# Fitting an Antibody to a Helix-Turn-Helix Surface

How does an antibody hold a surface that is greasy, polar and charged all at once? This site places leucines and prolines beside hydroxyl groups and a cluster of arginines. Covering hydrocarbon is favorable, but polar groups that lose their water need new partners.

Our target is a helix-turn-helix domain-containing protein from Pseudonocardiaceae: MSALVSTNERDVLLANEDDQRAARALVGQLSEVPQFTAEPAAADPDGQVRVPRALSALIAHVVRAVAQGHTITVSSMPEELTTTTAANLLGISRPTLMRKIAAGDIPAHKVGSHTRLLTADVLAEREARRQRQIQALADLRDLEDEG

We start from this antibody Fv: VH: EVQLQQSGPELVQPGASVKISCKTSGYDFTDEWMHWVKQSHGKSLEWIGGIDPGDDETSYKQSFKDKATLTVDKSSSTAYMELNSLTSEDSAVYYCATGVFLYWGQGTLVTVSA VL: DILLTQSPAILSVSPGERVSFSCRASQSVDFLFHWFQQRINGSPRLLIEYASKLVSGIPSRFSGSGSGTDFTLTINSVESEDIADYYCQQFEFNPYTFGSGTKLEIK

This is the structural model for those sequences.
Amino acid sequence: MSALVSTNERDVLLANEDDQRAARALVGQLSEVPQFTAEPAAADPDGQVRVPRALSALIAHVVRAVAQGHTITVSSMPEELTTTTAANLLGISRPTLMRKIAAGDIPAHKVGSHTRLLTADVLAEREARRQRQIQALADLRDLEDEG
Amino acid sequence: EVQLQQSGPELVQPGASVKISCKTSGYDFTDEWMHWVKQSHGKSLEWIGGIDPGDDETSYKQSFKDKATLTVDKSSSTAYMELNSLTSEDSAVYYCATGVFLYWGQGTLVTVSA
Amino acid sequence: DILLTQSPAILSVSPGERVSFSCRASQSVDFLFHWFQQRINGSPRLLIEYASKLVSGIPSRFSGSGSGTDFTLTINSVESEDIADYYCQQFEFNPYTFGSGTKLEIK
């Protein structure tokens, strides 16, 4: 039996081995872009509710993650961030963030007079900075080996 | 691999000053804030402040503004924290940490003896 | 200053059991929130960043959830190496603050 930990805004799905096994079996039957259907809520339904394609893709993604034994967190983050929050998230000063935005290094947009960033773009930049740090270290070691 | 190597333990007299170093390697020193954190009695973590090595901008918790001074030396990729006018309440382990708190130094024990 | 209240102070569980750590903020800190592990004589180790993102290299038995004021760290199946103190942190507002910690014991 799966365990679901609920908060006001978040649920955590902890799939047990039975759930993982069922998910793997289901994944083996799914096309790459499946179409799900569901039972209507009415007491005497004889029809099916077709799940829209975008939601079916989301459901399939979750099922595949469960099949791999991943822990699933269902949460809502703000879609957009202020520059102050984005700078804190990235661990840099706000002036440094503004310089990166002006250089086109991080996507941003205007909401009225305010600069905003998509949460997904800021998190992607966090990961990209990590990868650049790894590559810079590798390049330094190559230079030392040549010397 | 990213490393933050702090200077060794300090045993100091009340009223003295101490300067703790945090030497970094394995990443671009100017990429993130360097934060400093105090831990008293092994259980309490307290943010002291941070410094942006790229432009020397600092941010301090108000209670530490007159106690701590944060500086950097970009040529050696080293951050420093100076604590002044030490009292027994300043005895603690002090950590440096990168701007997203992913990497931490090993800690520096400061003991202020009467 | 934002007060982070961790409860309980001590959790005692058997190996293989699921355990949850609670942290409540005195006002919303959105998702600028971290969880740390600190073993005896060790430095803090980041486990969960931004409330719910598992840090690379941390075992998948760890997960985080919550936003705003109520946050949870979960260990799905506790192992003996998980004996440590656990701290929450918010970094939405200056000064950044930490919780007082929860000690995990294995029976």

Numbering runs sequentially along each chain. Antibody residues carry VH or VL, and all others belong to the target. Every structure and outcome here comes from a structural model, so treat them as plausible predictions that no experiment has checked.

## 1. VH E57L, VL D30W and VL L32S

With these three mutations, predicted binding goes down against the starting design. VH L57 settles against P95 and VL W30 still covers P78, but the small serine at VL 32 only grazes T85, where leucine makes proper contact. That loss may matter, although the whole antibody also shifts. The starting design remains the current lead.

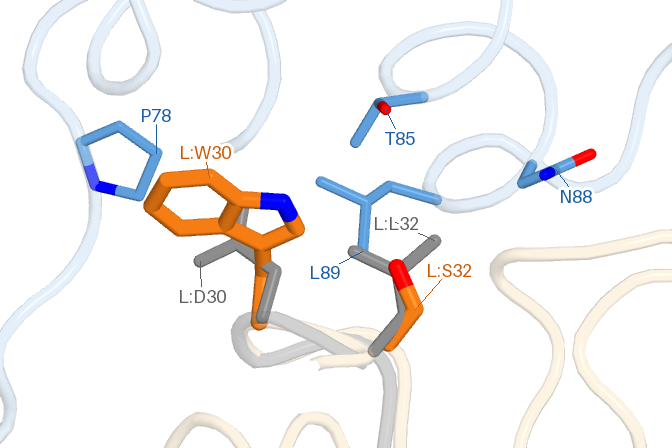
VL L32S and VL D30W near target P78, T85 and L89, with old side chains gray, new ones orange and target residues blue. In every panel, a dashed line is a polar contact in that particular model; only those that persist from model to model count as bonds in the text.

## 2. VH Y103F, VL F31L and VL Y50V

This variant's predicted affinity falls sharply. The model cannot place it reliably, so we reason from the current lead. There, VL F31 lies across M77, P78, L81 and L89, while VL Y50 hydrogen-bonds to R126 and the L89 backbone. Leucine offers less surface, and valine has no hydroxyl. Both are likelier culprits than the change at VH Y103, which has no lasting contact.

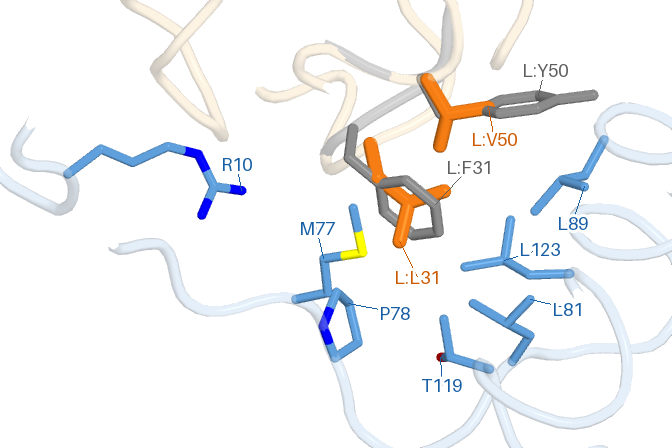
VL F31L and VL Y50V laid onto the earlier pose, near target M77, P78, L81 and L89.

## 3. VL F31Y, VL L32F and VL S52D

What these mutations do, basically, is cut predicted binding severely. Again, no trustworthy complex emerges. Tyrosine brings a hydroxyl to the nonpolar patch under VL F31, phenylalanine may crowd T85, and aspartate adds charge at a position without steady contact. We cannot separate these effects, and we keep none of the three.

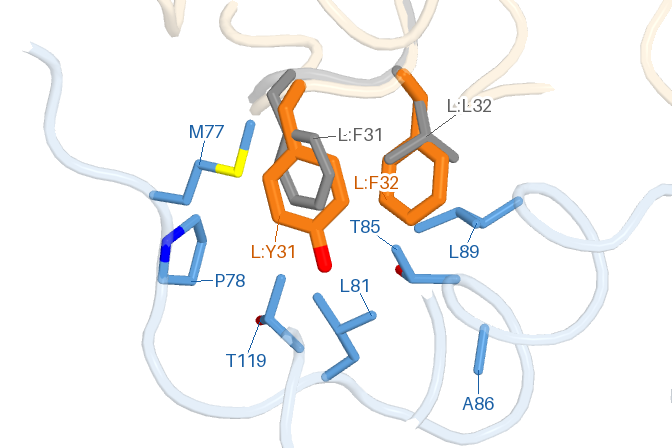
VL F31Y and VL L32F laid onto the earlier pose, near target P78, L81, T85 and L89.

## 4. VH W33M

For complex formation, VH W33M brings a predicted gain. Methionine keeps the backbone-to-backbone hydrogen bond with G91 and still rests on G91 and I92. It gives up tryptophan's contact with S93 and its hydrogen bond to the I92 backbone. Those losses do not explain an improvement, though a flexible side chain may fit more comfortably. This variant becomes the current lead.

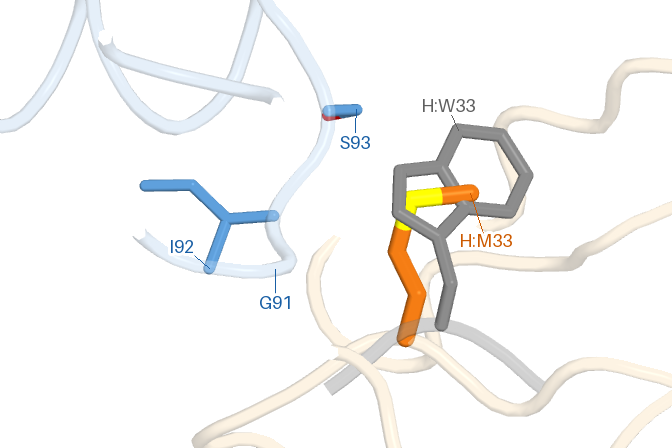
VH W33M beside target G91, I92 and S93.

## 5. VH G54A, VH L102D and VL Y96F

This variant is predicted to be a better binder than the current lead. VH L102 merely brushes R126 and R130, whereas aspartate forms a salt bridge with R126. VH D31 and VH E32 also engage R129, the latter through a salt bridge. VL F96 loses tyrosine's hydrogen bond to N88 but stays against it, and VH A54 remains marginal near R99. Charge pairing is an attractive explanation, though nothing isolates it. All three mutations carry forward.

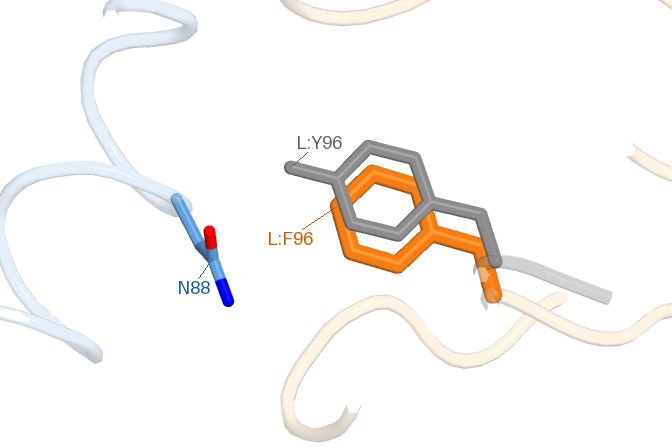
VL Y96F beside target N88.

## 6. VH M33L, VL S28K and VL F96L

These mutations yield a binder expected to grip less firmly than the current lead. VH L33 preserves methionine's contacts and adds S93, while VL 28 stays out of the interface. At VL 96, however, leucine loses the ring's contact with N88, and elsewhere VH D55 loses its hydrogen bonds to S93 and T96. Those losses may outweigh the additions, and we set the variant aside.

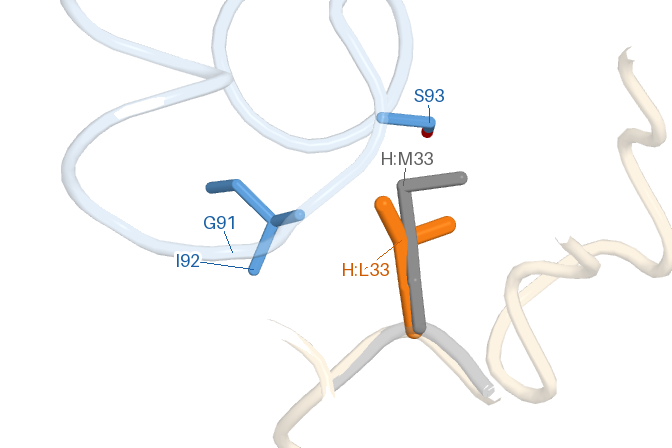
VH M33L beside target G91, I92 and S93.

## 7. VH G99E, VH V100W and VL E49W

With this trio, predicted binding drops far below the current lead, and the binding geometry becomes uncertain. Beforehand, VH G99 sits close to G91, VH V100 nestles against L90 and R126, and VL E49 pairs with R130. Every replacement is larger, and one removes a partner for arginine, so crowding and lost charge pairing are reasonable suspects.

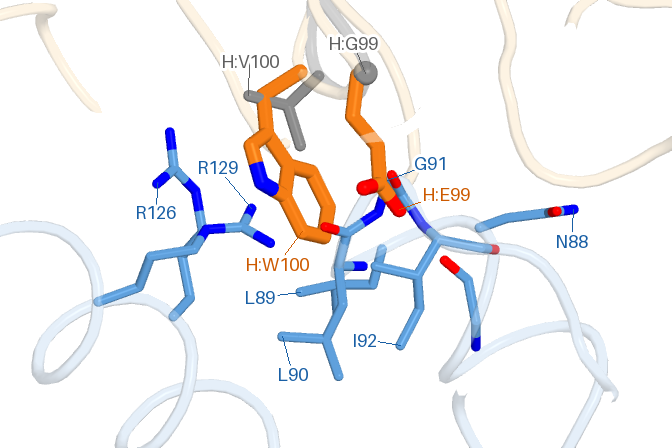
VH V100W and VH G99E laid onto the earlier pose, near target L90, G91 and R126.

## 8. VH E57Y, VH V100T and VL S52T

This variant's computed affinity is roughly maintained. Tyrosine at VH 57 covers S93 and P95 as glutamate does. Threonine, similar to valine in shape, trades the L90 contact at VH 100 for a hydrogen bond to R126, perhaps an even exchange. VL T52 only skims R10. The current lead stands.

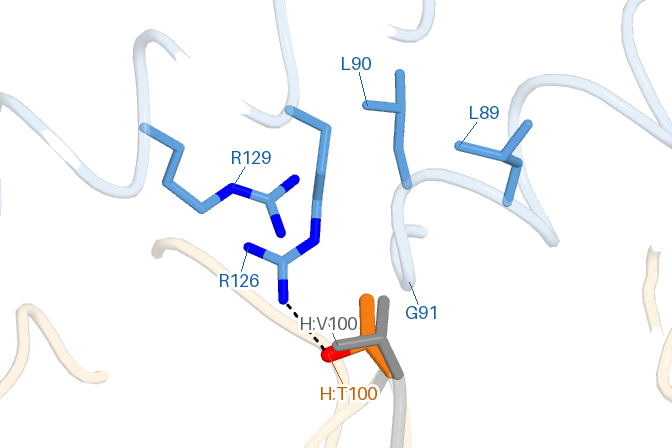
VH V100T near target L90, R126 and R129.

## 9. VL S52T

On its own, VL S52T basically leaves predicted binding as it is. Neither serine nor threonine holds a steady contact, so the extra methyl group seems to have little to do. VH Y27 picks up Q133 elsewhere without evident benefit, and the current lead is unchanged.

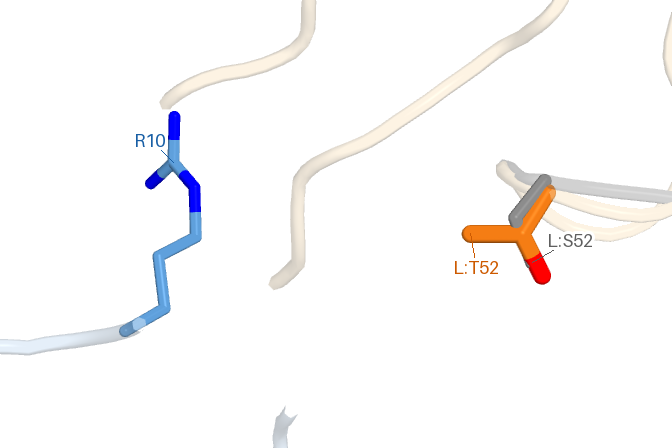
VL S52T with target R10.

## 10. VH D31N, VH E32D and VL S28A

Here the modelled consequence for complex formation is a loss. VH N31 keeps the backbone hydrogen bond to R129 and VH D32 keeps the salt bridge, but neither lies snugly against that arginine any longer. VL 28 still makes no steady contact, and VL E92 loses its bond to T85. Aspartate is one carbon shorter than glutamate, so reach may matter alongside charge. We keep the current lead.

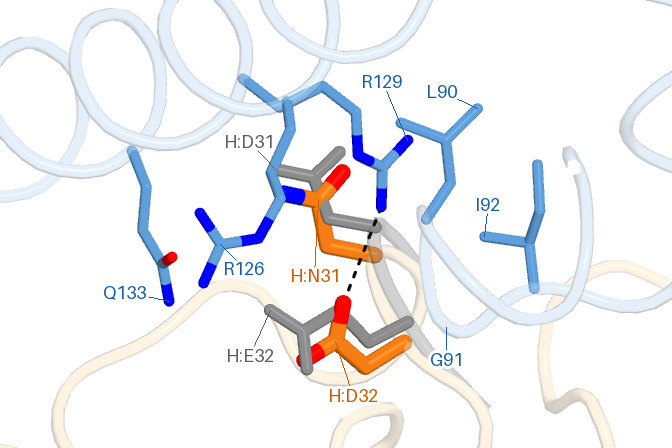
VH E32D and VH D31N near target R126, R129 and Q133.

## 11. VH D55F, VL Y50S and VL F91G

This variant is predicted to be a far worse binder than the current lead. VH F55 touches P95, T96 and R99, but cannot reproduce aspartate's hydrogen bonds to S93 and T96 or its salt bridge with R99. VL S50 loses tyrosine's bonds to L89 and R126, and VL G91 scarcely reaches N88. The damage is probably shared among these sites.

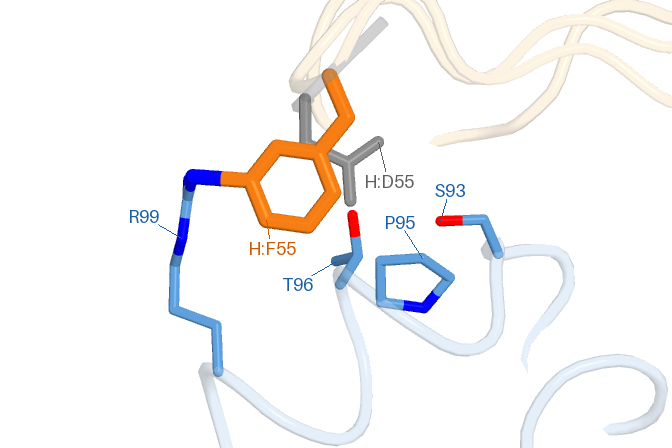
VH D55F near target S93, P95, T96 and R99.

## 12. VH G26S, VH D52Y and VL F96E

These mutations yield a much weaker predicted grip. VH D52 hydrogen-bonds to S93 and T96, whereas tyrosine simply leans on I92 and S93. VL E96 loses the contact with N88, and VH 26 stays peripheral near Q133. The antibody shifts and forms new salt bridges, which apparently fail to compensate. Nothing carries forward.

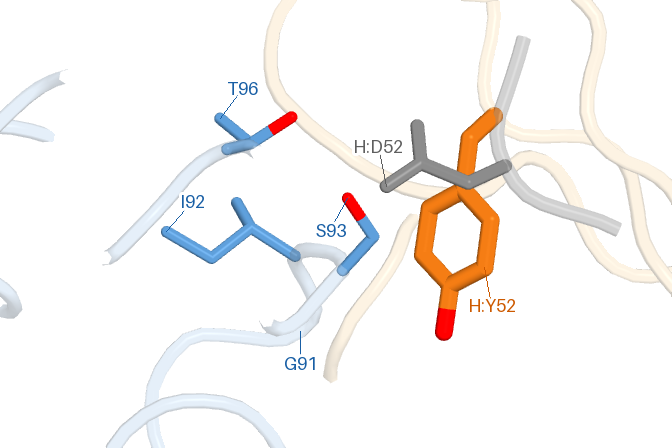
VH D52Y near target I92, S93 and T96.

## 13. VH D52Y, VH D55T and VL F31V

With these three, predicted binding is far down against the current lead. Removing both aspartates dismantles their hydrogen bonds to S93 and T96, along with the R99 salt bridge. VL V31 also leaves the M77, P78, L81 and L89 patch. Both variants carrying VH D52Y fare badly, suggesting that bulk cannot replace its hydrogen bonds, though neither tests it alone.

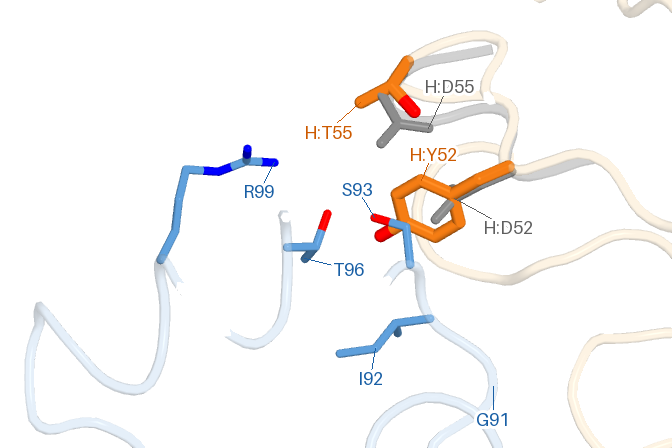
VH D52Y and VH D55T near target S93, T96 and R99, with the old binder laid onto the new pose.

## 14. VH M33V, VH E57M and VL E92R

This variant's computed affinity decreases steeply. VH V33 retains methionine's contacts, and VH M57 keeps P95 but lets go of S93. VL R92 preserves the backbone bond to N88 while losing glutamate's hydrogen bond to T85, and VH D55 loses its bonds to S93 and T96. A more positive antibody may also suit this arginine-rich site poorly. The current lead stays.

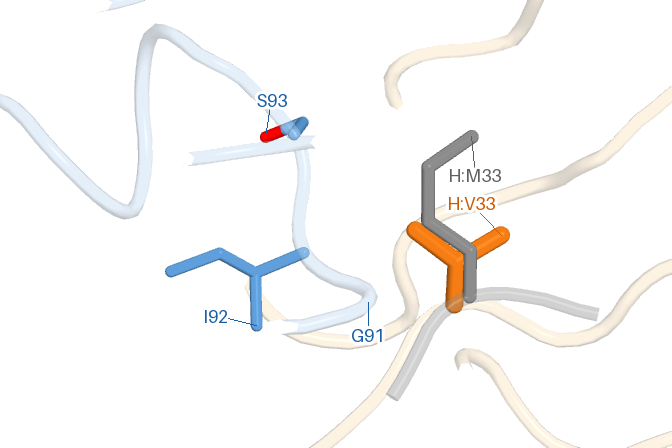
VH M33V beside target G91, I92 and S93.

## 15. VL D30L, VL S52T and VL K53M

What this combination does is boost predicted binding. VL K53 holds a positive charge near R130; methionine removes that charge and reaches L123. Leucine at VL 30 sits against P78, which aspartate hardly meets. Since VL S52T alone is neutral and again makes no steady contact, the gain probably comes from one or both hydrophobic replacements. All three enter the current lead.

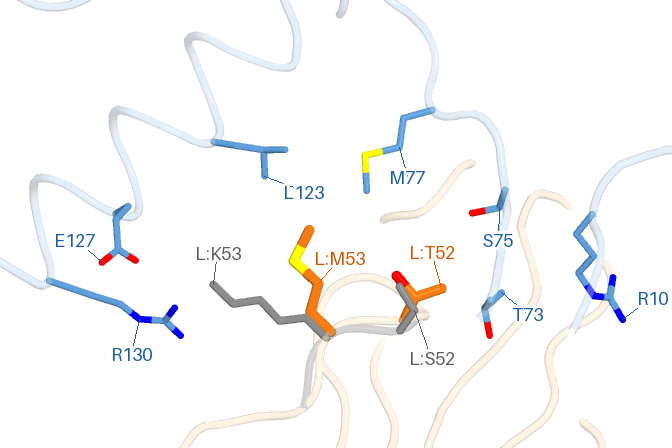
VL K53M and VL S52T near target R10, L123 and R130.

## 16. VH E32L

For complex formation, VH E32L means a predicted loss. Leucine still lies against R129 and adds G91, but cannot form the salt bridge. Contacts with T85, T119 and L123 also disappear elsewhere. This single mutation supports a role for glutamate's charge, and we retain VH E32.

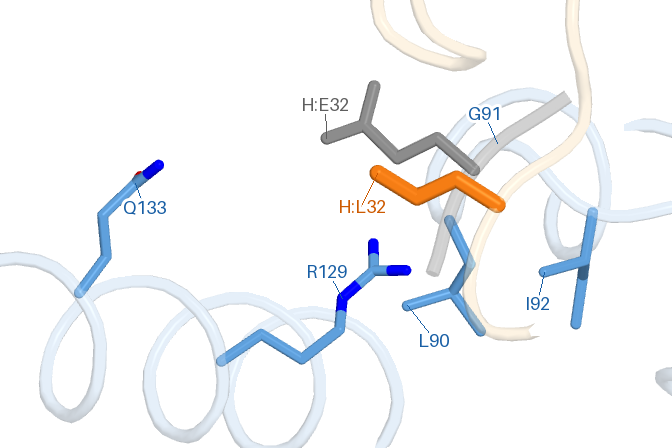
VH E32L near target G91, R129 and Q133.

## What this target wants

The best design overall is variant 15, predicted to bind far better than the start, with a confidently modelled interface. It carries VH W33M, VH G54A and VH L102D, together with VL D30L, VL S52T, VL K53M and VL Y96F.

Its sequence is: VH: EVQLQQSGPELVQPGASVKISCKTSGYDFTDEMMHWVKQSHGKSLEWIGGIDPADDETSYKQSFKDKATLTVDKSSSTAYMELNSLTSEDSAVYYCATGVFDYWGQGTLVTVSA VL: DILLTQSPAILSVSPGERVSFSCRASQSVLFLFHWFQQRINGSPRLLIEYATMLVSGIPSRFSGSGSGTDFTLTINSVESEDIADYYCQQFEFNPFTFGSGTKLEIK

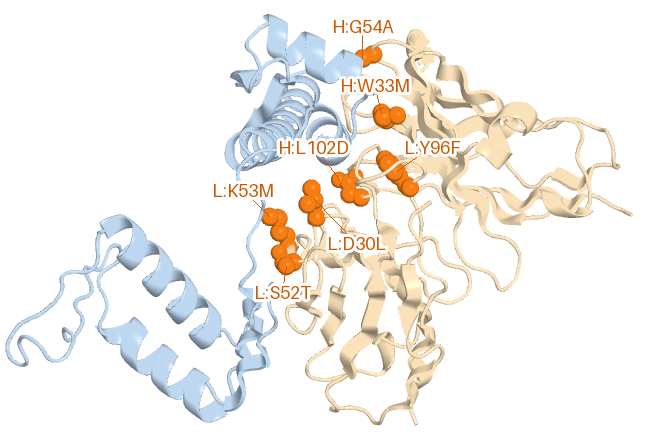
The final complex, with the target pale blue, the binder pale orange and side chains that differ from the start as orange spheres.

The predictions favor carboxylates facing the target's arginines and hydroxyls: VH E32 at R129, VL E49 at R126 and R130, VH D52 and VH D55 around S93, T96 and R99, and VL E92 at T85. VH D102 arrives with a gain, although its salt bridge is not evident in the final complex.

They favor nonpolar cover elsewhere: VL F31 across the M77 and L89 patch, VL L30 on P78, VL L32 by T85 and VL M53 on L123. Aromatic rings at VL 91 and VL 96 meet N88, VL Y50 supplies both a ring and hydrogen bonds, and methionine is preferred to tryptophan at VH 33.

They discourage shrinking those aromatics, adding bulk at VH 99 and VH 100, removing paired acids, and placing positive charge beside arginine. The evidence is most direct at VH 32 and VH 33, where single mutations change the outcome; the other preferences are inferred from contacts and from mutations made together.